# Substitutions at the interface of a nanobody with an ester cyclase

The target is an ester cyclase from the Terrabacteria group: MDAHRNKQNLQRLYDEVMNDHRVDAADELITPDRPDHDPNLPPEFTEGREGFKRLFEMFIEAFPDLSFRNEHMVAEGDLVAAHSLMRGTHRGAFMGIPPTGRSFSVYASDVCRFTDDGLISEHWGVFDMGSLMGQLGVSPPDRA

The starting binder is a nanobody (VHH): EVQLVESGGGLVQAGGSLRLSCVASGITLGGWPNAWYRQPPGNERDWVATIFQEYTGYADSVKGRFTVSRDNAKNTLYLQMNSLEPEDTATYYCWDFNHNIWGQGTLVTVSS

Folding the sequences together gives this model.
């Protein structure tokens, strides 16, 4: 088990897939059946590598300049956790909302489990969806 | 079988109100966005309103006049349309993001 290698492989996911938008590079980095425990995602996006690729393609279509900058990355055992700044400009439809032209900047967290071979085999994640929606101009009702 | 069925369209005078319904079967609404779109005669389908959890969003042309809501117990999406104008004449469609499915549409005609 190599924490340094696992951190490098997670950084490679950010660099190649999440920042360069080469979604098929995930085939080298993520196990085919990787479960995802993000509570904000519907089942179609949470199961396996193909679920991840579908989700990220949706985000890239909505935010063609989508980027992530890792602020902190720590490893223990077979887990790596990253705290990132996620940014984008709303230029395509997002969850049925037409492009607003507005930009967002929010934090995201990703915890990934790695196989002995250095592939991502399990993911827990969250990003600040409320802040993102608010920055795009979609707000909850004031005072319920 | 998974489907969305709109109803509640019809002919209404300008200034009037209508409430559209979209009943889902084979799926449960509520986790991810649902939306209303409309297609005016001879034009492309335009976004009208989206509901996602507690969030709602509206096209500028309907803001303040239309209200989208969802009743999870009835598995139904609603569009309350007030102060209707002739420019609101269109076939109205409901949409489910999670499965990317559309209803058959319900025609709304607003006369002067």
């Amino acid at each position: 088990m190599d924490a340094h290698r696992n951190k490098q492989n997670l950084q490679r996911l950010y660099d190649e897939v999440m920042n360069d938008h080469r979604v098929d590079a995930a085939d080298e980095l993520i196990t085919p059946d990787r479960p995802d425990h993000d509570p904000n995602l519907p089942p179609e996006f949470t199961e396996g590598r193909e679920g991840f690729k579908r989700l990220f393609e949706m985000f890239i279509e909505a935010f063609p300049d989508l980027s992530f900058r890792n602020e902190h990355m720590v490893a223990e055992g077979d887990l790596v956790a990253a705290h990132s700044l996620m940014r984008g400009t709303h230029r395509g439809a997002f969850m049925g909302i037409p492009p607003t032209g507005r930009s967002f900047s929010v934090y995201a967290s990703d915890v990934c489990r790695f196989t002995d071979d250095g592939l991502i085999s399990e993911h827990w994640g969250v990003f600040d969806m409320g802040s993102l929606m608010g920055q795009l101009g979609v707000s909850p009702p004031d005072r319920a | 079988e998974v489907q969305l069925v709109e109803s509640g369209g019809g002919l209404v005078q300008a200034g009037g109100s209508l409430r559209l319904s979209c009943v889902a079967s084979g799926i449960t609404l509520g986790g991810w966005p649902n939306a209303w779109y409309r297609q005016p005669p001879g034009n492309e389908r335009d976004w009208v309103a989206t509901i996602f959890q507690e969030y709602t969003g509206y096209a500028d042309s309907v803001k303040g006049r239309f209200t989208v809501s969802r009743d999870n117990a009835k598995n139904t999406l609603y569009l309350q349309m007030n102060s209707l104008e002739p420019e609101d004449t269109a076939t109205y469609y409901c949409w489910d993001f999670n499965h990317n499915i559309w209803g058959q549409g319900t025609l709304v005609t607003v006369s002067s």

Residues are numbered sequentially along each chain, without an antibody numbering scheme. The site is largely nonpolar and centres on the target loop from Met95 to Pro98, which meets binder Pro33, Tyr37, Trp47, Thr50 and Trp95. On one flank, binder Trp32 and Phe97 reach a target patch that includes Pro42, Phe45 and Met58. On the other, binder Phe52 and Tyr55 meet the target helix bearing Met129 and Met133 and the loop that follows it. All structures and changes in binding are computational predictions, and none has been checked by experiment.

1. Phe97Asn/Asn98Leu alters CDR3, where Phe97 rests against target Phe45, Met58 and Met95, and Asn98 grazes target Pro42 and Glu44. Predicted binding is stronger than for the starting design, and this mutant becomes the running best. Asn97 has no steady partner, but Leu98 packs against target Pro42 and Glu44. Binder Trp32 reaches target Met58, and Thr50 gains a hydrogen bond to the target backbone while Trp47 loses one. The new packing may offset the lost ring, although neither substitution is tested alone.

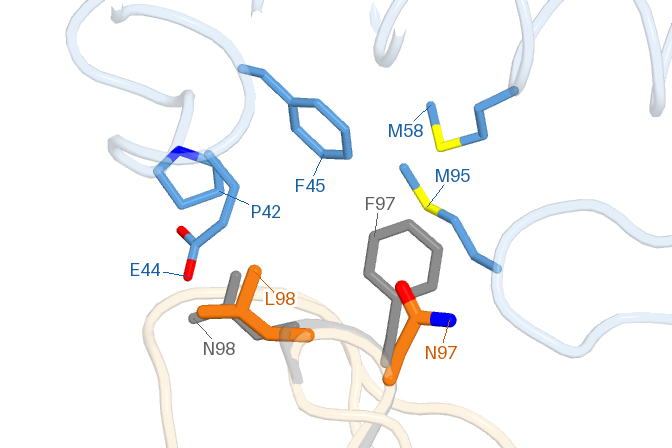
Phe97Asn/Asn98Leu is shown with old side chains in gray, new ones in orange, and target Pro42, Glu44, Phe45, Met58 and Met95 in blue. In every panel, a dashed line is a polar contact in that particular model; the description keeps to bonds found in a majority of the models.

2. Tyr55Lys/Gly57Ala changes CDR2. Tyr55 lies against target Gly130 and Met133, hydrogen bonding to the former's backbone, while Gly57 brushes target Val138. Predicted binding is weaker, so the running best stands. Lys55 scarcely reaches target Gly130, and Ala57 meets target Ile97 and Val138 as binder Thr50 loses Ile97. Either reduced packing at 55 or crowding at 57 could be responsible.

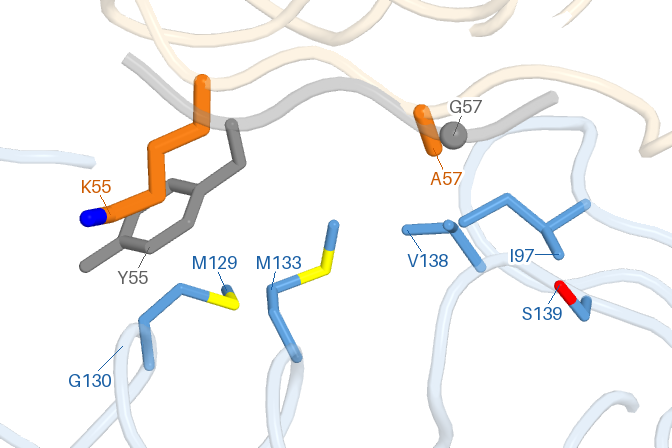
Tyr55Lys/Gly57Ala is shown with target Ile97, Gly130, Met133 and Val138.

3. Tyr55Met replaces the same tyrosine beside target Gly130 and Met133. The mutant has stronger predicted binding and is carried forward. Met55 settles against target Met129, suggesting that a flexible nonpolar chain suits this methionine-rich helix even without the hydrogen bond.

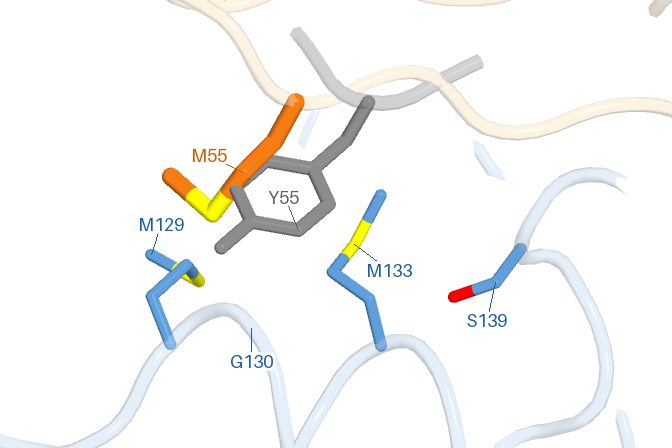
Tyr55Met is shown with target Met129, Gly130, Met133 and Ser139.

4. In Thr50Arg/Gly57Asp, the outgoing threonine contacts target Met95 and Ile97 and bonds to the Met95 backbone, while the glycine skims target Met133 and Val138. Predicted binding is much weaker than for the running best. The binder cannot be placed reliably, possibly because larger, charged side chains fit poorly against this nonpolar surface.

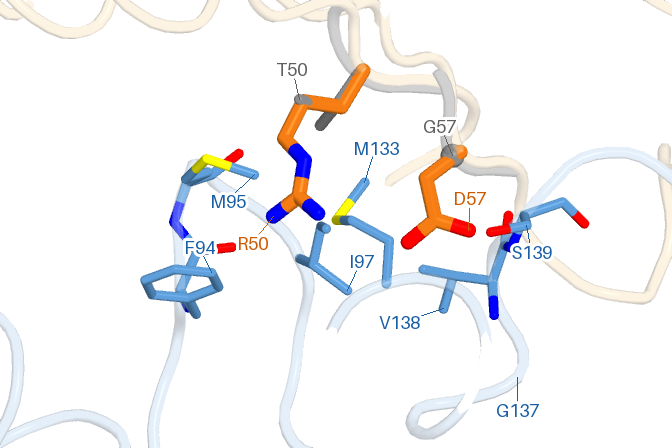
Thr50Arg/Gly57Asp is laid onto the earlier design's pose, with target Met95, Ile97, Met133 and Val138.

5. Gln53Arg/Gly57Ser replaces a glutamine hydrogen bonded to target Asn40, together with the glycine near target Val138. This pair makes predicted binding much weaker. Arg53 keeps the bond to Asn40 and adds one to its backbone, Ser57 presses on target Ile97 and Val138, and binder Met55 loses target Met129. The extra bond apparently fails to offset a cost that may lie at position 57.

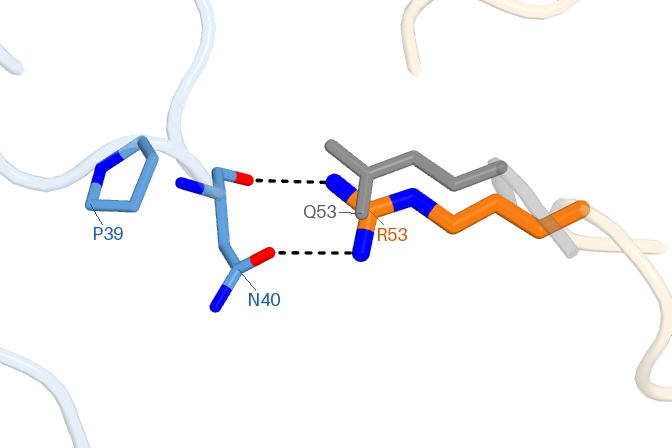
Gln53Arg is shown with target Pro39 and Asn40.

6. Tyr58Ala/Leu98Val shortens two side chains. Tyr58 lies on target Pro140 and shares a backbone hydrogen bond with target Val138, while Leu98 covers target Pro42 and Glu44. Predicted binding is far weaker. Ala58 holds no steady contact and Val98 retains only Pro42, although binder Met55 gains target Gly130. Lost packing at either position is a plausible cause.

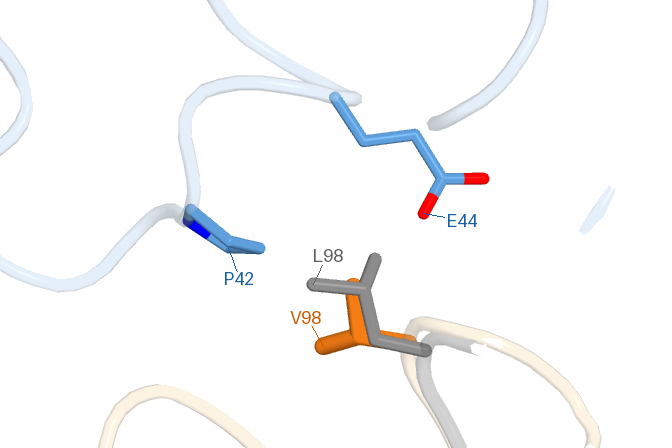
Leu98Val is shown with target Pro42 and Glu44.

7. Gly57Ser changes only the glycine that lightly touches target Met133 and Val138. Much weaker predicted binding follows, even though Ser57 packs against target Ile97 and Val138. The position may lack room for a polar side chain, or need a backbone shape that favors glycine. This substitution could therefore account for the result of mutant 5.

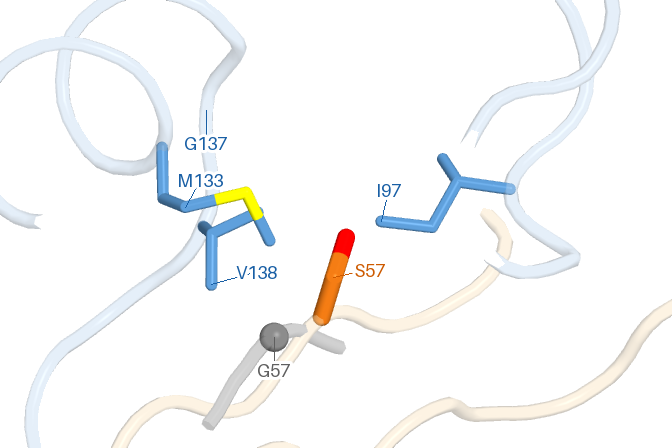
Gly57Ser is shown with target Ile97, Met133, Gly137 and Val138.

8. Gly57Ser/Leu98Asp combines that serine with replacement of the leucine lying on target Pro42 and Glu44. Predicted binding is far weaker than for the running best, and no dependable arrangement of the complex emerges. Asp98 might repel target Glu44, but the serine is damaging by itself.

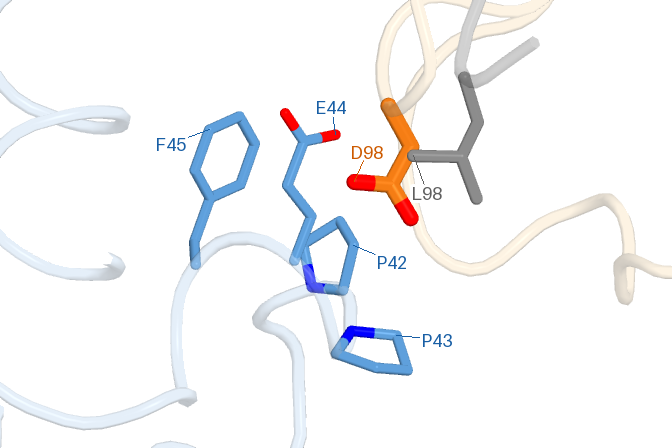
Leu98Asp is shown with target Pro42, Pro43, Glu44 and Phe45.

9. Thr50Tyr/Gln53Tyr puts aromatic rings in place of the threonine against target Met95 and Ile97 and the glutamine bonded to target Asn40. The result is much weaker predicted binding, with the binder's placement uncertain. Tyrosine may be too bulky for position 50, though the two effects cannot be separated.

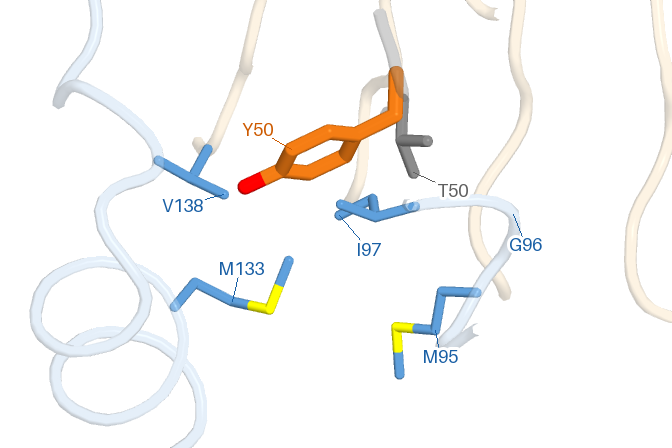
Thr50Tyr is shown with target Met95, Gly96, Ile97, Met133 and Val138.

10. Tyr58Glu exchanges the tyrosine that meets target Val138 and Pro140 for an acidic residue. Predicted binding becomes much weaker. Glu58 makes no lasting contact, and binder Trp47 no longer rests on target Gly96. As in mutant 6, removing the ring from the proline may loosen this edge of the interface.

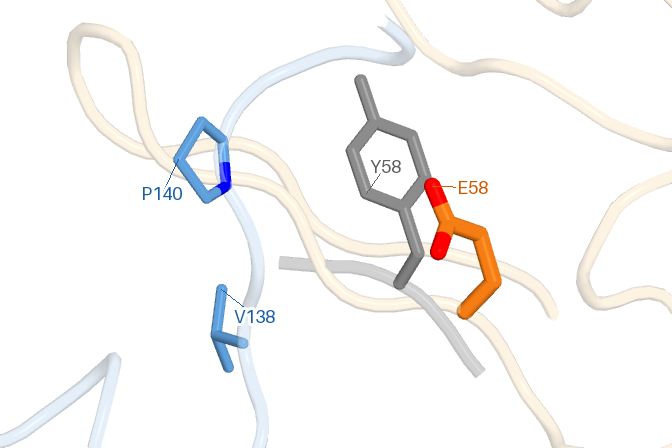
Tyr58Glu is shown with target Val138 and Pro140.

11. Thr56Tyr/Trp95Arg replaces a threonine loosely touching target Met133 and Val138 to Pro140, and a CDR3 tryptophan lying on target Met95 and Gly96. Predicted binding is far weaker. Tyr56 forms a backbone hydrogen bond with target Ser139 and contacts Pro140 and Pro141, and binder Met55 and Asn97 also gain contacts, but Arg95 finds no steady partner. Losing aromatic cover over the central loop may outweigh these gains, or Tyr56 may carry its own cost.

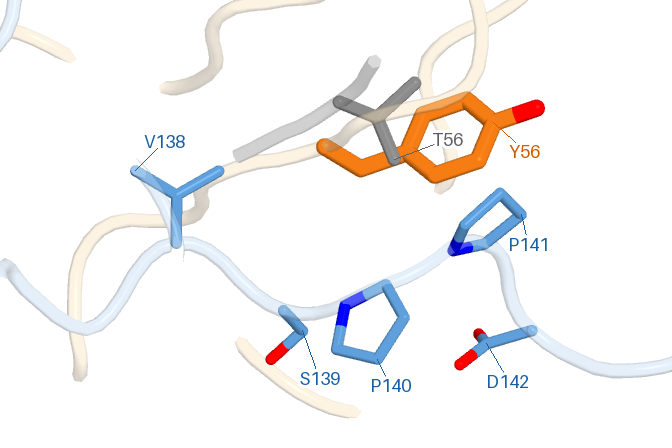
Thr56Tyr is shown with target Val138, Ser139, Pro140, Pro141 and Asp142.

12. Phe52Tyr/Gly57Ser adds a hydroxyl to the ring contacting target Met95 and Met129 and again replaces the glycine near target Val138. The mutant shows much weaker predicted binding and no reliable binding geometry. A hydroxyl may be unwelcome between methionines, but Ser57 could suffice to explain the loss.

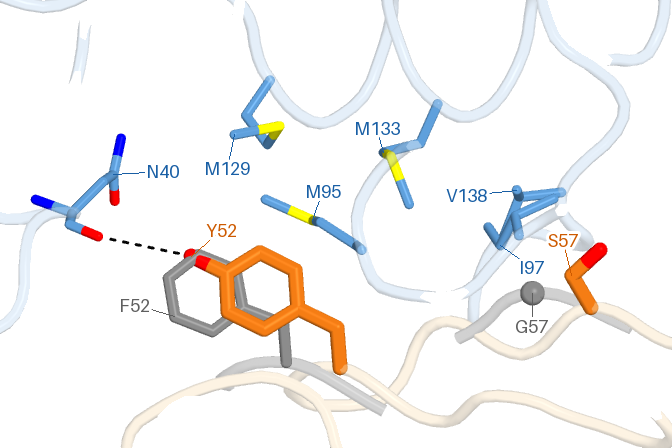
Phe52Tyr/Gly57Ser is shown with target Met95, Ile97, Met129, Met133 and Val138.

13. Thr56Ser/Gly57Arg alters two neighbors that make only glancing contact around target Met133 and Val138. Predicted binding is much weaker, and the complex is too uncertain to assign contacts. A large arginine at 57 is the likelier cause, given that even serine is poorly tolerated there.

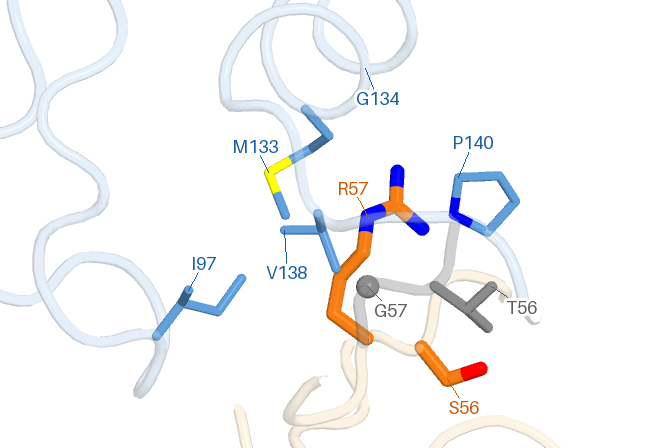
Thr56Ser/Gly57Arg is shown with target Ile97, Met133, Val138 and Pro140.

14. Phe52Leu swaps the ring against target Met95 and Met129 for a smaller aliphatic chain. This alone makes predicted binding far weaker and leaves the binder without a trustworthy placement. Nonpolar character seems insufficient here, perhaps because the methionines need a broad aromatic face to pack against.

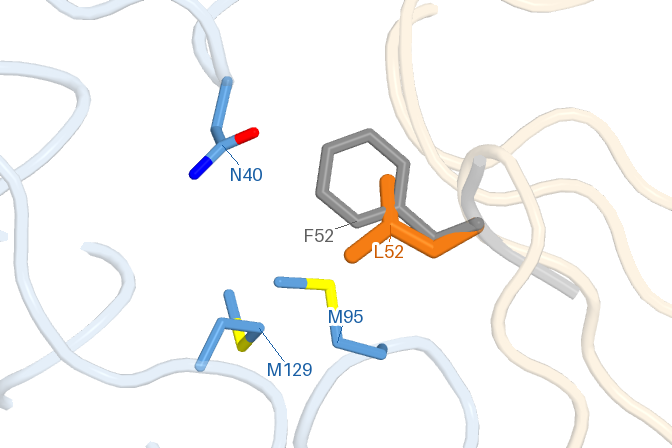
Phe52Leu is shown with target Asn40, Met95 and Met129.

15. Thr56Gly removes the side chain of a residue that only brushes target Met133 and Val138 to Pro140. Predicted binding is much weaker. Gly56 gains a backbone hydrogen bond with target Ser139, while binder Met55 loses target Met129. These contacts hardly explain so large a change, and the branched threonine may instead serve to stiffen CDR2.

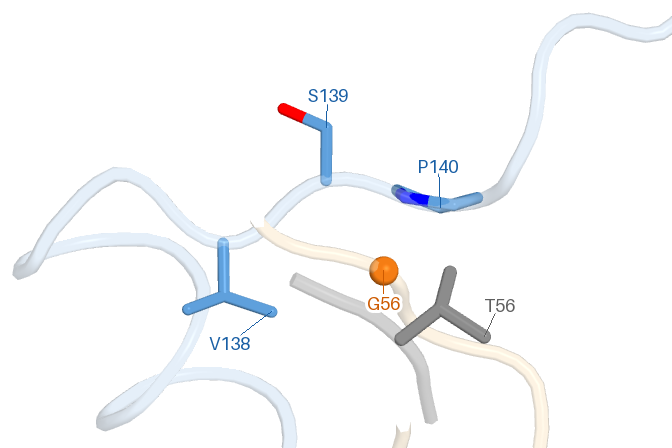
Thr56Gly is shown with target Val138, Ser139 and Pro140.

16. Gly31Ser/Pro33Ala modifies CDR1, where Gly31 grazes target Pro42 and Pro33 sits against target Met95. Predicted binding is stronger, and the mutant becomes the running best. Ser31 lightly touches target Asn40 and Pro42, and Ala33 keeps the Met95 contact. In CDR3, Leu98 gains target Phe45 and His99 hydrogen bonds to target Glu44. The pair may act indirectly, by letting the neighboring loop settle closer.

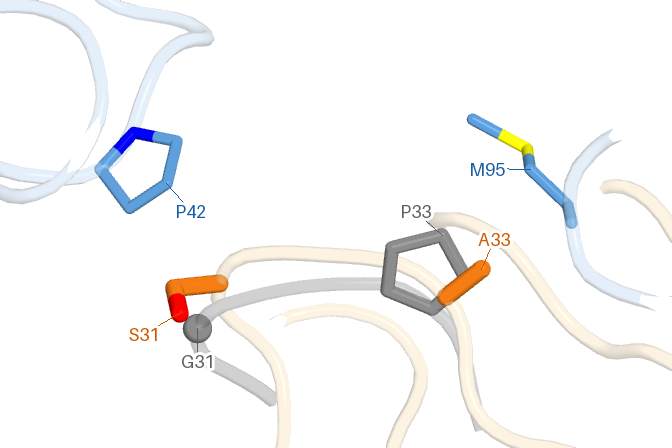
Gly31Ser/Pro33Ala is shown with target Pro42 and Met95.

The best design overall is mutant 16, which carries Gly31Ser/Pro33Ala/Tyr55Met/Phe97Asn/Asn98Leu. Its predicted binding is much stronger than that of the starting design, and its interface is modelled with confidence.

Its sequence is: EVQLVESGGGLVQAGGSLRLSCVASGITLGSWANAWYRQPPGNERDWVATIFQEMTGYADSVKGRFTVSRDNAKNTLYLQMNSLEPEDTATYYCWDNLHNIWGQGTLVTVSS

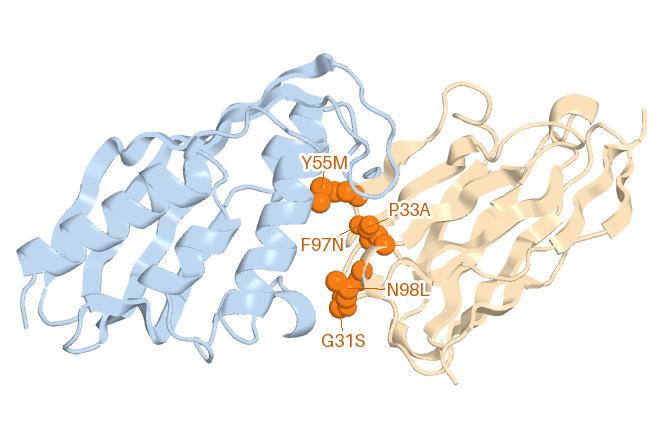
The final complex is shown with the target in pale blue, the binder in pale orange and the side chains that differ from the start as orange spheres.

The predictions favor a binder that surrounds target Met95 and its loop with aromatic side chains, here Trp32, Trp47, Phe52 and Trp95, while binder Tyr37 and a compact Thr50 hydrogen bond to the loop's backbone. Of these, only Phe52 is tested alone, and leucine cannot replace it. Toward target Pro42, Glu44 and Phe45, the favored binder offers nonpolar Leu98 and hydrogen-bonding His99, accompanied by Ser31, Ala33 and Asn97, whose individual contributions are unresolved.

In CDR2, the predictions favor flexible, nonpolar methionine at 55, threonine over glycine at 56, and glycine at 57. They also favor keeping Tyr58, although it is not among the final design's steady contacts. They argue against any of the tested side chains at binder position 57, against charge at 58 and, on the evidence of paired substitutions only, against bulk at 50 or charge at 55, 95 and 98. An added contact or hydrogen bond is not enough to recommend a substitution, since several mutants gain one while predicted binding weakens.